# Mutational analysis of a minibinder against an ESAT-6-like protein

The target was an ESAT-6-like protein from Bacilli.

Target sequence: MAGAISLTPEELRSQASVYTTAASSIEAEIQKVSSTNDAIASTWQGQAFNAYLEQFEQLRANVKQMEELLVSVNQQLIAYANTVEERDVADKASFGF

Starting minibinder sequence: SSEEEKKEKRKKFLRSLVKLMRLLKGFNEESAELVASQIRKLASEDPEDFEDILEEVEEILSQ

Predicted starting complex, target first:
């Protein structure tokens, strides 16, 4: 069945959760690597590794921006789901009573 | 520590970067490419030791 023009509030919230799950997964993985950086630093030294550590800090900044964008998409989908739900409630109230 | 122990620690470290790279590839190509470039630079110290890791990096980028 082809995708509908509109999704139910439930479907919108389900899609929204994909984005916060993704943000959490990315944050967890970046933190695991950060811990590994600390552990390996005593046994891996040199110009290439020091350059990597500097680039990792830049990566963390980029990842933070990516995570904020994913959360923003989640929030937009939730707001739209709430709008659709409010419209449905209003339509029912005006119809019946 | 032994040369083999040092090699195994470095392999585990690079594999953790590959895992991060694979995750990022699904969301931001630029970030995945940044990690790939760092894996290549680190692996270049002993490229035959890390050949399988380098092959995996190129596989991920081609997806």
């Amino acid at each position: 069945m082809a995708g509908a023009i509109s999704l139910t509030p439930e479907e919108l919230r389900s899609q929204a959760s994909v984005y916060t799950t993704a943000a959490s997964s990315i944050e967890a993985e970046i933190q695991k690597v950060s811990s590994t950086n600390d552990a390996i630093a005593s046994t891996w030294q040199g110009q290439a590794f020091n350059a990597y550590l500097e680039q990792f800090e830049q990566l963390r900044a980029n990842v933070k921006q990516m995570e904020e964008l994913l959360v923003s998409v989640n929030q937009q989908l939730i707001a739209y789901a709430n709008t659709v739900e409010e419209r449905d409630v209003a339509d029912k109230a005006s119809f019946g009573f | 520590s032994s040369e083999e122990e040092k090699k195994e620690k470095r392999k585990k470290f690079l594999r953790s970067l590959v895992k991060l790279m694979r995750l990022l590839k699904g969301f931001n190509e630029e970030s995945a490419e940044l990690v790939a470039s760092q894996i290549r630079k680190l692996a270049s110290e002993d490229p035959e030791d890390f050949e399988d890791i380098l092959e995996e990096v190129e596989e991920i980028l081609s997806q």

All structures and binding outcomes described here were computational predictions, not measurements.

## 1. R10F and S16K

With R10F and S16K, the binder was predicted to bind far worse than the starting sequence. In the binder's first helix, Arg10 had rested against target Trp44, while Ser16 had only grazed target Glu29, Val33 and Thr36. The variant had no reliable bound arrangement, and the loss could not be assigned to either mutation. The starting sequence remained the parent.

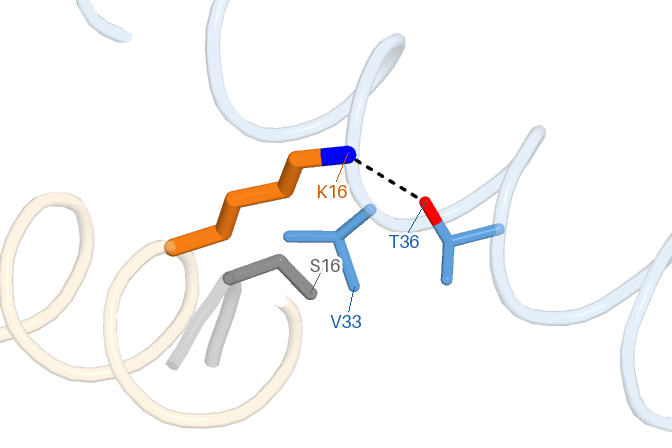
Binder mutation S16K, with the old side chain in gray, the new one in orange and target Val33 and Thr36 in blue. These views use one predicted model apiece and draw its polar contacts as dashes; the discussion ignores those that don't recur across predictions.

## 2. R10V and L20I

The R10V and L20I substitutions greatly reduced predicted affinity and were not kept. In the first helix, binder Arg10 had contacted target Trp44, and binder Leu20 had lain against target Glu29, Ile30 and Val33. Both replacements branch close to the backbone and suit helices less well, which may have contributed, but no dependable complex was available to support this.

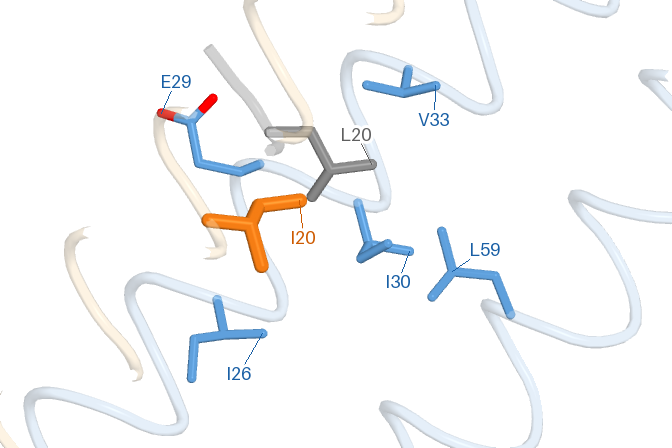
Binder mutation L20I with target Ile26, Glu29, Ile30, Val33 and Leu59.

## 3. S16L

The predicted effect of S16L was improved target engagement relative to the parent sequence. Binder Ser16 had scarcely reached the target from the first helix, whereas leucine settled against target Lys32, Val33 and Thr36. The larger nonpolar side chain probably covered the valine and the hydrocarbon portions of its neighbors, outweighing a lost contact between binder Leu20 and target Glu29. This variant became the parent sequence.

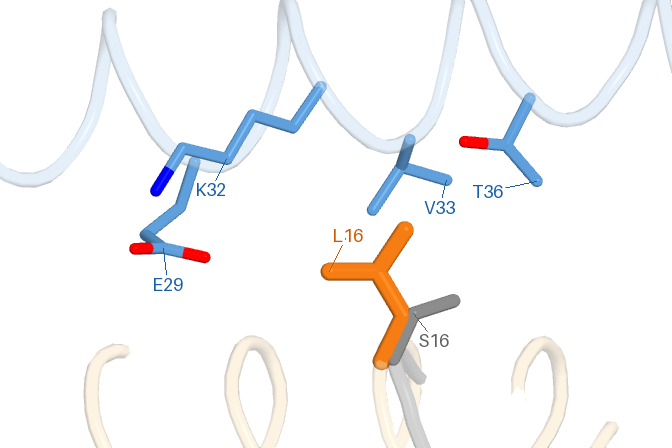
Binder mutation S16L with target Glu29, Lys32, Val33 and Thr36.

## 4. R10M and F27V

Together, R10M and F27V were predicted to make the binder hold the target much less tightly, and both were discarded. In the parent, binder Arg10 contacted target Trp44 and hydrogen-bonded to the backbone of target Thr43. Binder Phe27, at the end of the first helix, met target Ala22, Ile26 and Leu70. Methionine cannot donate that hydrogen bond and valine has less reach than phenylalanine, so either change could explain the lack of a credible complex.

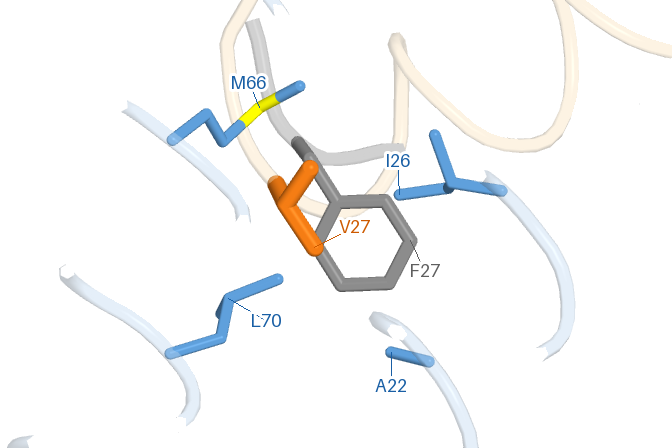
Binder mutation F27V with target Ala22, Ile26, Met66 and Leu70.

## 5. K19Y

As for K19Y, the binder ended up with far worse predicted binding, and the parent was retained. Binder Lys19, in the first helix, had lain against target Glu29 and formed a salt bridge with it, despite the nearby positive charge of target Lys32. The variant could not be placed reliably. This suggested that the charge pair was worth more than any relief from repulsion, although a poor fit of the ring was also possible.

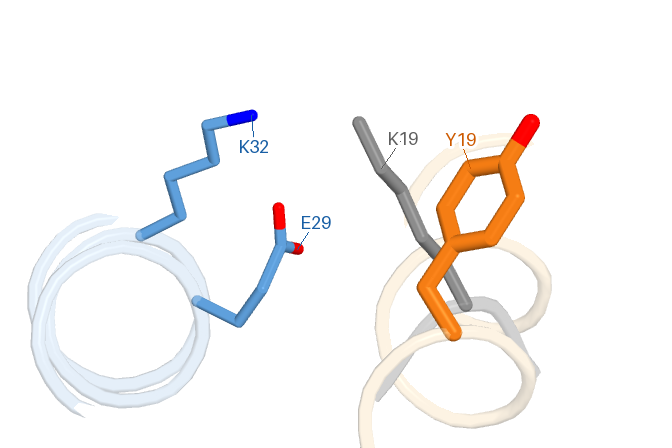
Binder mutation K19Y with target Glu29 and Lys32.

## 6. R10Y and L16Y

The R10Y and L16Y substitutions sharply lowered predicted affinity and were dropped. They replaced binder Arg10, which had engaged target Thr43 and Trp44, and binder Leu16, which had covered target Lys32, Val33 and Thr36. Rigid rings may have reproduced neither arginine's hydrogen bond nor leucine's compact fit, but the modelled complex was too uncertain to tell.

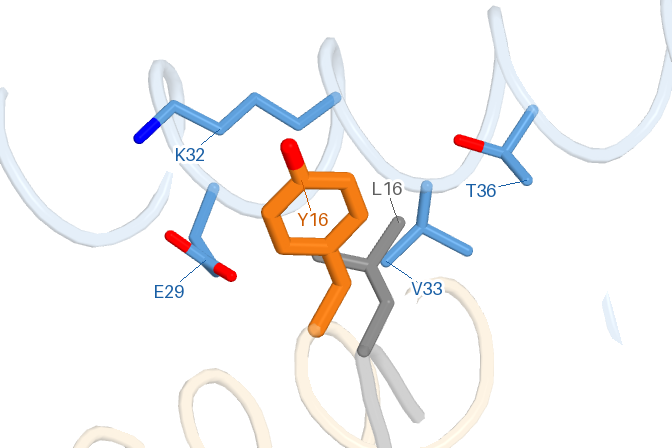
Binder mutation L16Y with target Glu29, Lys32, Val33 and Thr36.

## 7. L16R and L42F

With L16R and L42F, predicted target engagement fell far below that of the parent sequence. Binder Arg16 gained a salt bridge to target Glu29, but sat near the like charge of target Lys32 and lost contact with target Thr36. In the second helix, binder Phe42 retained target Trp44, Phe49 and Tyr52 but lost Ala48. Binder Phe13 and Leu17 also lost target Phe49 and Tyr52, respectively, suggesting disturbed packing around the target's aromatic residues. Neither mutation was kept.

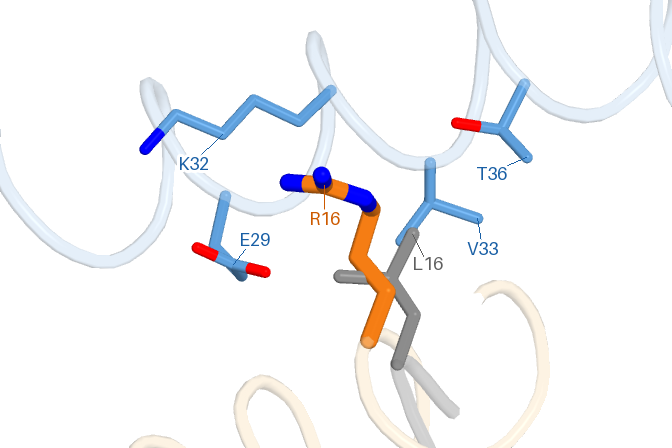
Binder mutation L16R with target Glu29, Lys32, Val33 and Thr36.

## 8. R10F and S31K

Put simply, R10F and S31K made the predicted association much weaker, and the parent was unchanged. Phenylalanine could not supply the hydrogen bond from binder Arg10 to target Thr43. Binder Ser31, in the second helix, had lightly brushed target Leu59, Asn62 and Met66, a largely nonpolar patch that may not suit lysine. Without a trustworthy complex, both explanations remained tentative.

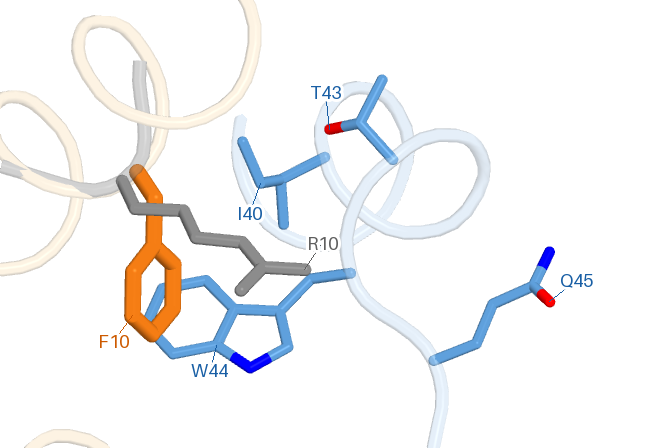
Binder mutation R10F, superimposed on the parent's pose, with target Ile40, Thr43, Trp44 and Gln45.

## 9. L34I

With L34I, the binder was predicted to bind about as well as before. Binder Leu34, in the second helix, had rested on target Leu59, whereas isoleucine only skimmed target Gln55. Meanwhile, binder Lys6 and Leu20 gained contacts with target Thr43 and Glu29, respectively. Either these gains compensated or the original contact contributed little. The parent kept Leu34.

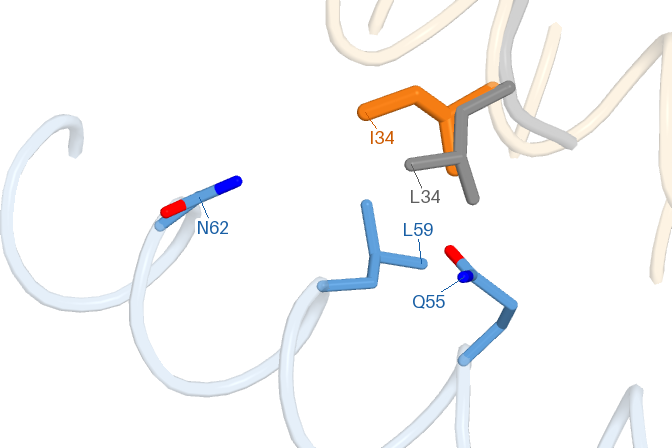
Binder mutation L34I with target Gln55, Leu59 and Asn62.

## 10. F13M and L24K

The F13M and L24K substitutions strongly reduced predicted affinity and were not adopted. In the first helix, binder Phe13 had nestled among target Thr36, Ile40, Trp44, Phe49 and Tyr52, and binder Leu24 had met target Val63 and Met66. No well-defined complex emerged. Losing a broad ring and placing a charge against nonpolar residues were both plausible causes.

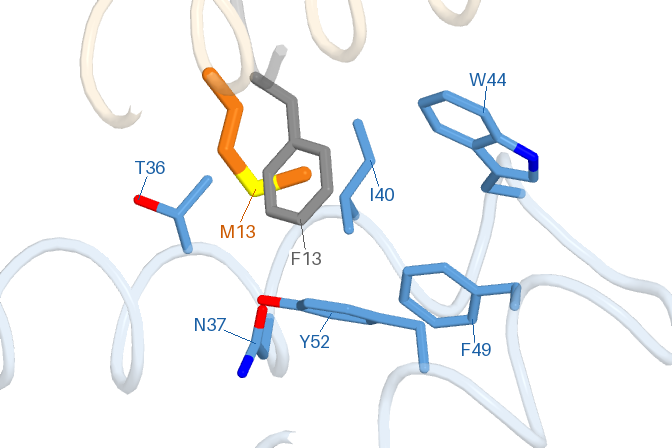
Binder mutation F13M, superimposed on the parent's pose, with target Thr36, Asn37, Ile40, Trp44, Phe49 and Tyr52.

## 11. R10V and E45A

The computed effect of R10V and E45A was reduced target engagement, so the parent sequence stood. Binder Val10 still touched target Trp44 but lacked arginine's hydrogen bond to the target Thr43 backbone. In the second helix, binder Glu45 had hydrogen-bonded to target Trp44, whereas alanine made no persistent contact. Nonpolar contact alone apparently did not replace these polar interactions, although their separate contributions were unresolved.

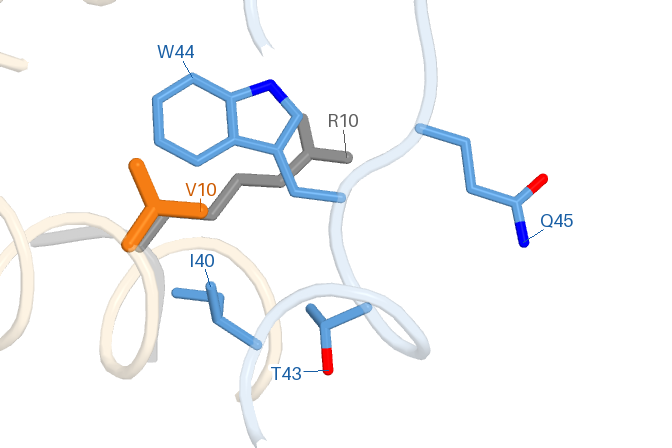
Binder mutation R10V with target Ile40, Thr43, Trp44 and Gln45.

## 12. L20N and L42F

In combination, L20N and L42F were expected to loosen binding greatly, and neither was retained. Binder Leu20 had covered target Ile30 and Val33, while binder Leu42 had fitted against target Trp44, Ala48, Phe49 and Tyr52. A polar amide probably suited the former patch poorly, and a ring may have crowded the latter, but the variant's placement was unreliable.

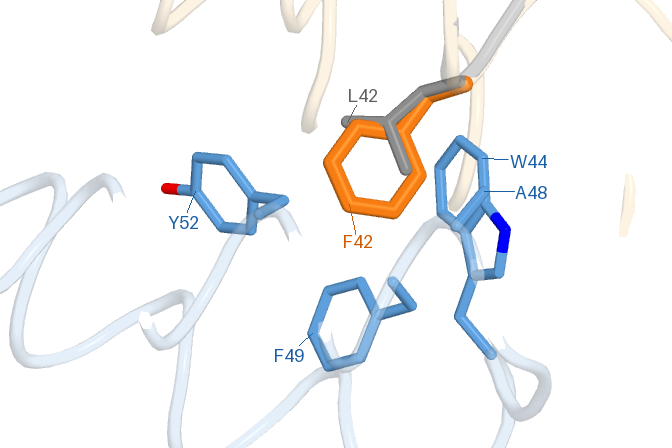
Binder mutation L42F, superimposed on the parent's pose, with target Trp44, Ala48, Phe49 and Tyr52.

## 13. K41Y

As for K41Y, the binder ended up with worse predicted binding, and the mutation was set aside. Binder Lys41, in the second helix, had made only marginal contact with target Ala48. Tyrosine lay against target Ala48 and Ala51, but binder Gln38 lost its contact with target Gln55. The ring may therefore have gained local contact at the expense of neighboring packing.

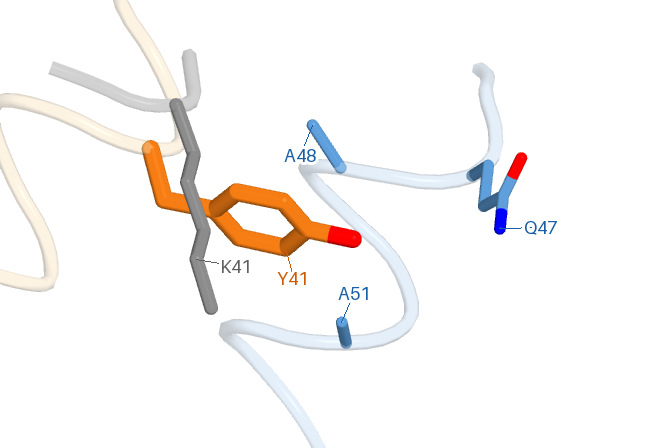
Binder mutation K41Y with target Gln47, Ala48 and Ala51.

## 14. K9R and E45N

The K9R and E45N substitutions caused a large drop in predicted affinity and were discarded. Binder Lys9, in the first helix, had just reached target Ile40, and binder Glu45 had hydrogen-bonded to target Trp44. The shorter, neutral asparagine may have failed to preserve that bond. However, no convincing complex was obtained, and these contacts did not explain the size of the loss.

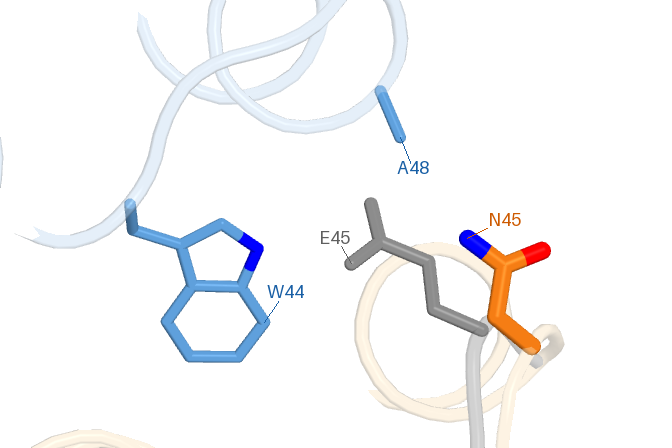
Binder mutation E45N, superimposed on the parent's pose, with target Trp44 and Ala48.

## 15. L42W and E45M

Under L42W and E45M, modelled target engagement was greatly reduced, leaving the parent sequence in place. Binder Trp42 kept target Trp44 and Tyr52 but lost Ala48 and Phe49. Binder Met45 touched target Trp44 without glutamate's hydrogen bond. Elsewhere, binder Phe13 exchanged target Phe49 for Val33, and binder Leu17 and Leu20 lost target Tyr52 and Val33, respectively. The bulky indole may have displaced the first helix, with the missing hydrogen bond possibly adding to the cost.

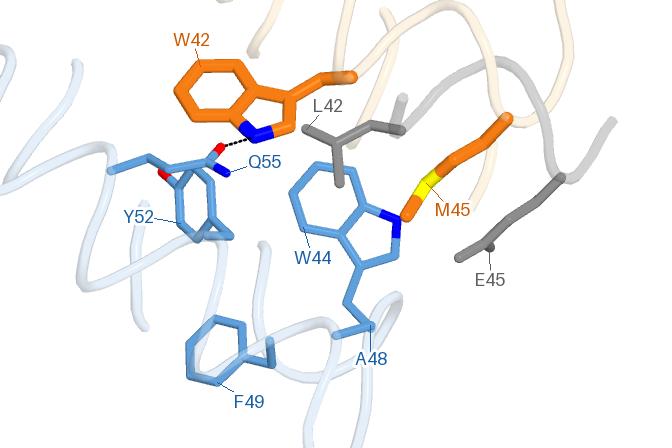
Binder mutations L42W and E45M with target Trp44, Ala48, Phe49, Tyr52 and Gln55.

## 16. F13M and L23G

In short, F13M and L23G were predicted to make the binder attach far less tightly, and they were not carried forward. Binder Phe13 had reached the target's aromatic cluster, and binder Leu23 had contacted target Ser25, Ile26 and Glu29. Glycine removed the latter side chain and may have destabilized the first helix. The binding mode was uncertain, and neither mutation's effect was isolated.

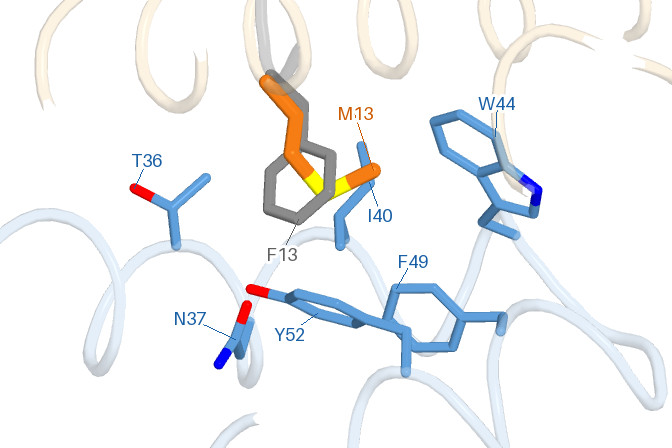
Binder mutation F13M, superimposed on the parent's pose, with target Thr36, Asn37, Ile40, Trp44, Phe49 and Tyr52.

## 17. R10P and L42E

With R10P and L42E, the binder was predicted to bind far worse, and the parent was retained. Binder Arg10 and Leu42 had both contacted target Trp44. Proline removed the side chain that bonded to target Thr43 and could have distorted the first helix, while glutamate put a charge where leucine had faced aromatic rings. Either might explain why no reliable complex emerged.

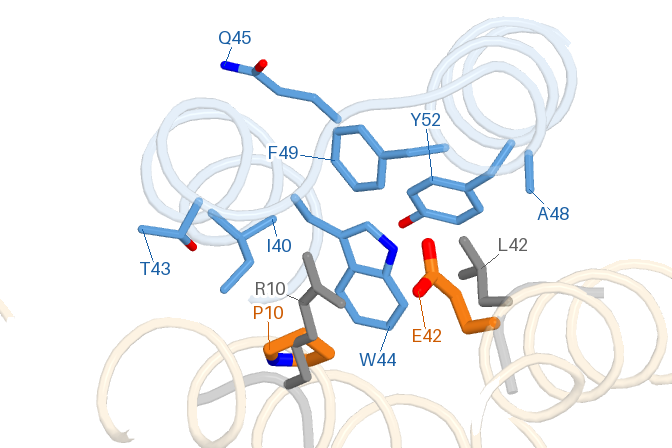
Binder mutations L42E and R10P, superimposed on the parent's pose, with target Ile40, Thr43, Trp44, Gln45, Ala48, Phe49 and Tyr52.

## 18. K41I and D46F

The K41I and D46F substitutions enhanced predicted affinity. Binder Lys41 had only grazed target Ala48, whereas isoleucine sat against target Ala48 and Gln55. Binder Asp46, in the loop after the second helix, had lacked a stable contact, whereas phenylalanine reached target Trp44.

Binder Lys6 and Arg10 also gained packing against target Thr43, and binder Phe13 traded target Phe49 for Val33. Binder Leu20 and Leu42 lost target Val33 and Ala48, respectively. Added nonpolar coverage at the interface edge probably outweighed those losses, although neither mutation could be credited alone. This variant became the parent sequence.

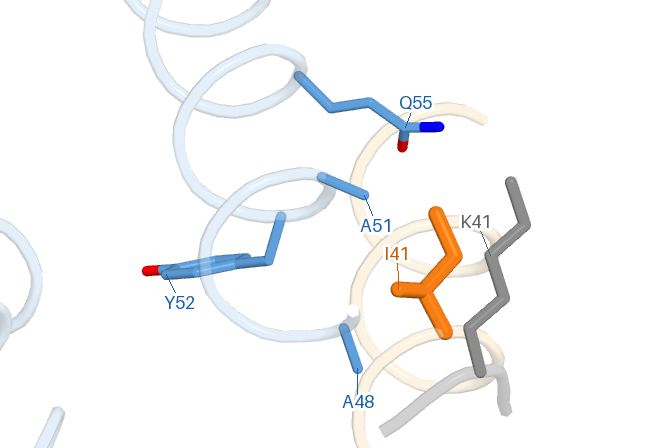
Binder mutation K41I with target Ala48, Ala51, Tyr52 and Gln55.

## 19. F13H

The predicted effect of F13H was a large reduction in target engagement relative to the parent sequence. Binder His13 hydrogen-bonded to target Asn37 and Tyr52 but lost phenylalanine's contacts with target Val33 and Trp44. Binder Lys6 and Arg10 also disengaged from target Thr43. The new hydrogen bonds apparently did not compensate for placing a smaller, more polar ring in a mostly hydrophobic site. The mutation was not kept.

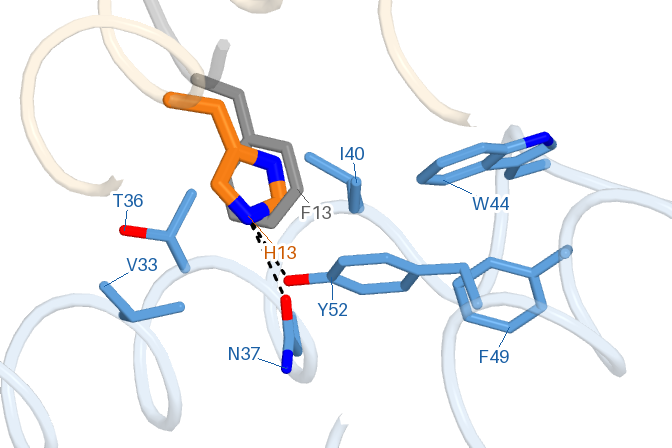
Binder mutation F13H with target Val33, Thr36, Asn37, Ile40, Trp44, Phe49 and Tyr52.

## Final design and target preferences

The best design was variant 18, which carried S16L, K41I and D46F. It was predicted to bind far better than the starting sequence, and its interface was modelled with confidence.

Final sequence: SSEEEKKEKRKKFLRLLVKLMRLLKGFNEESAELVASQIRILASEFPEDFEDILEEVEEILSQ

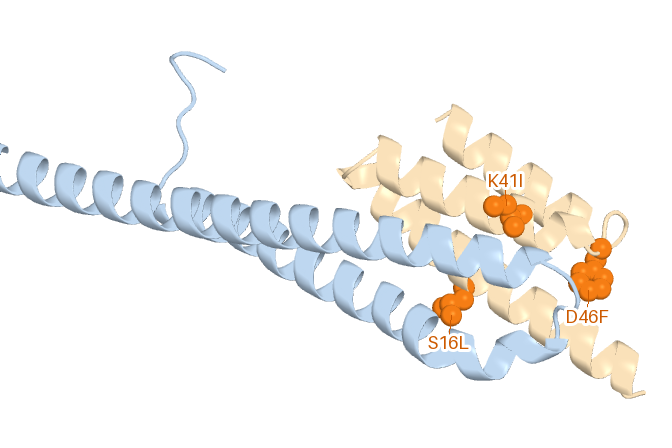
The whole final complex, with the target in pale blue, the binder in pale orange and side chains that differ from the start as orange spheres.

The predictions favored a hydrophobic face along the binder's first helix, with phenylalanine at position 13 beside target Trp44 and Tyr52, and leucine at 16 over target Val33. Binder Leu20, Leu23, Leu24 and Phe27 extended this face, although they were only mutated in pairs with other residues. In the second helix and adjoining loop, the predictions favored binder Leu42 against the target's aromatic cluster, flanked by the nonpolar combination of Ile41 and Phe46. Binder position 34 accepted either leucine or isoleucine.

The favored polar residues were binder Lys19, paired with target Glu29, and binder Arg10 and Glu45, which hydrogen-bonded to the target backbone in and around the Trp44 loop. Every variant that replaced Arg10 or Glu45 had weaker predicted binding, though each also carried another mutation.

Single mutations argued against histidine at binder position 13 and tyrosine at 19 or 41. Paired mutations argued more tentatively against aromatic or acidic residues at 42, basic or aromatic residues at 16, polar residues at 20 or 24, and proline or glycine in the first helix. Overall, the predictions favored extending nonpolar coverage from weakly engaged positions while preserving the existing hydrophobic core and its polar anchors.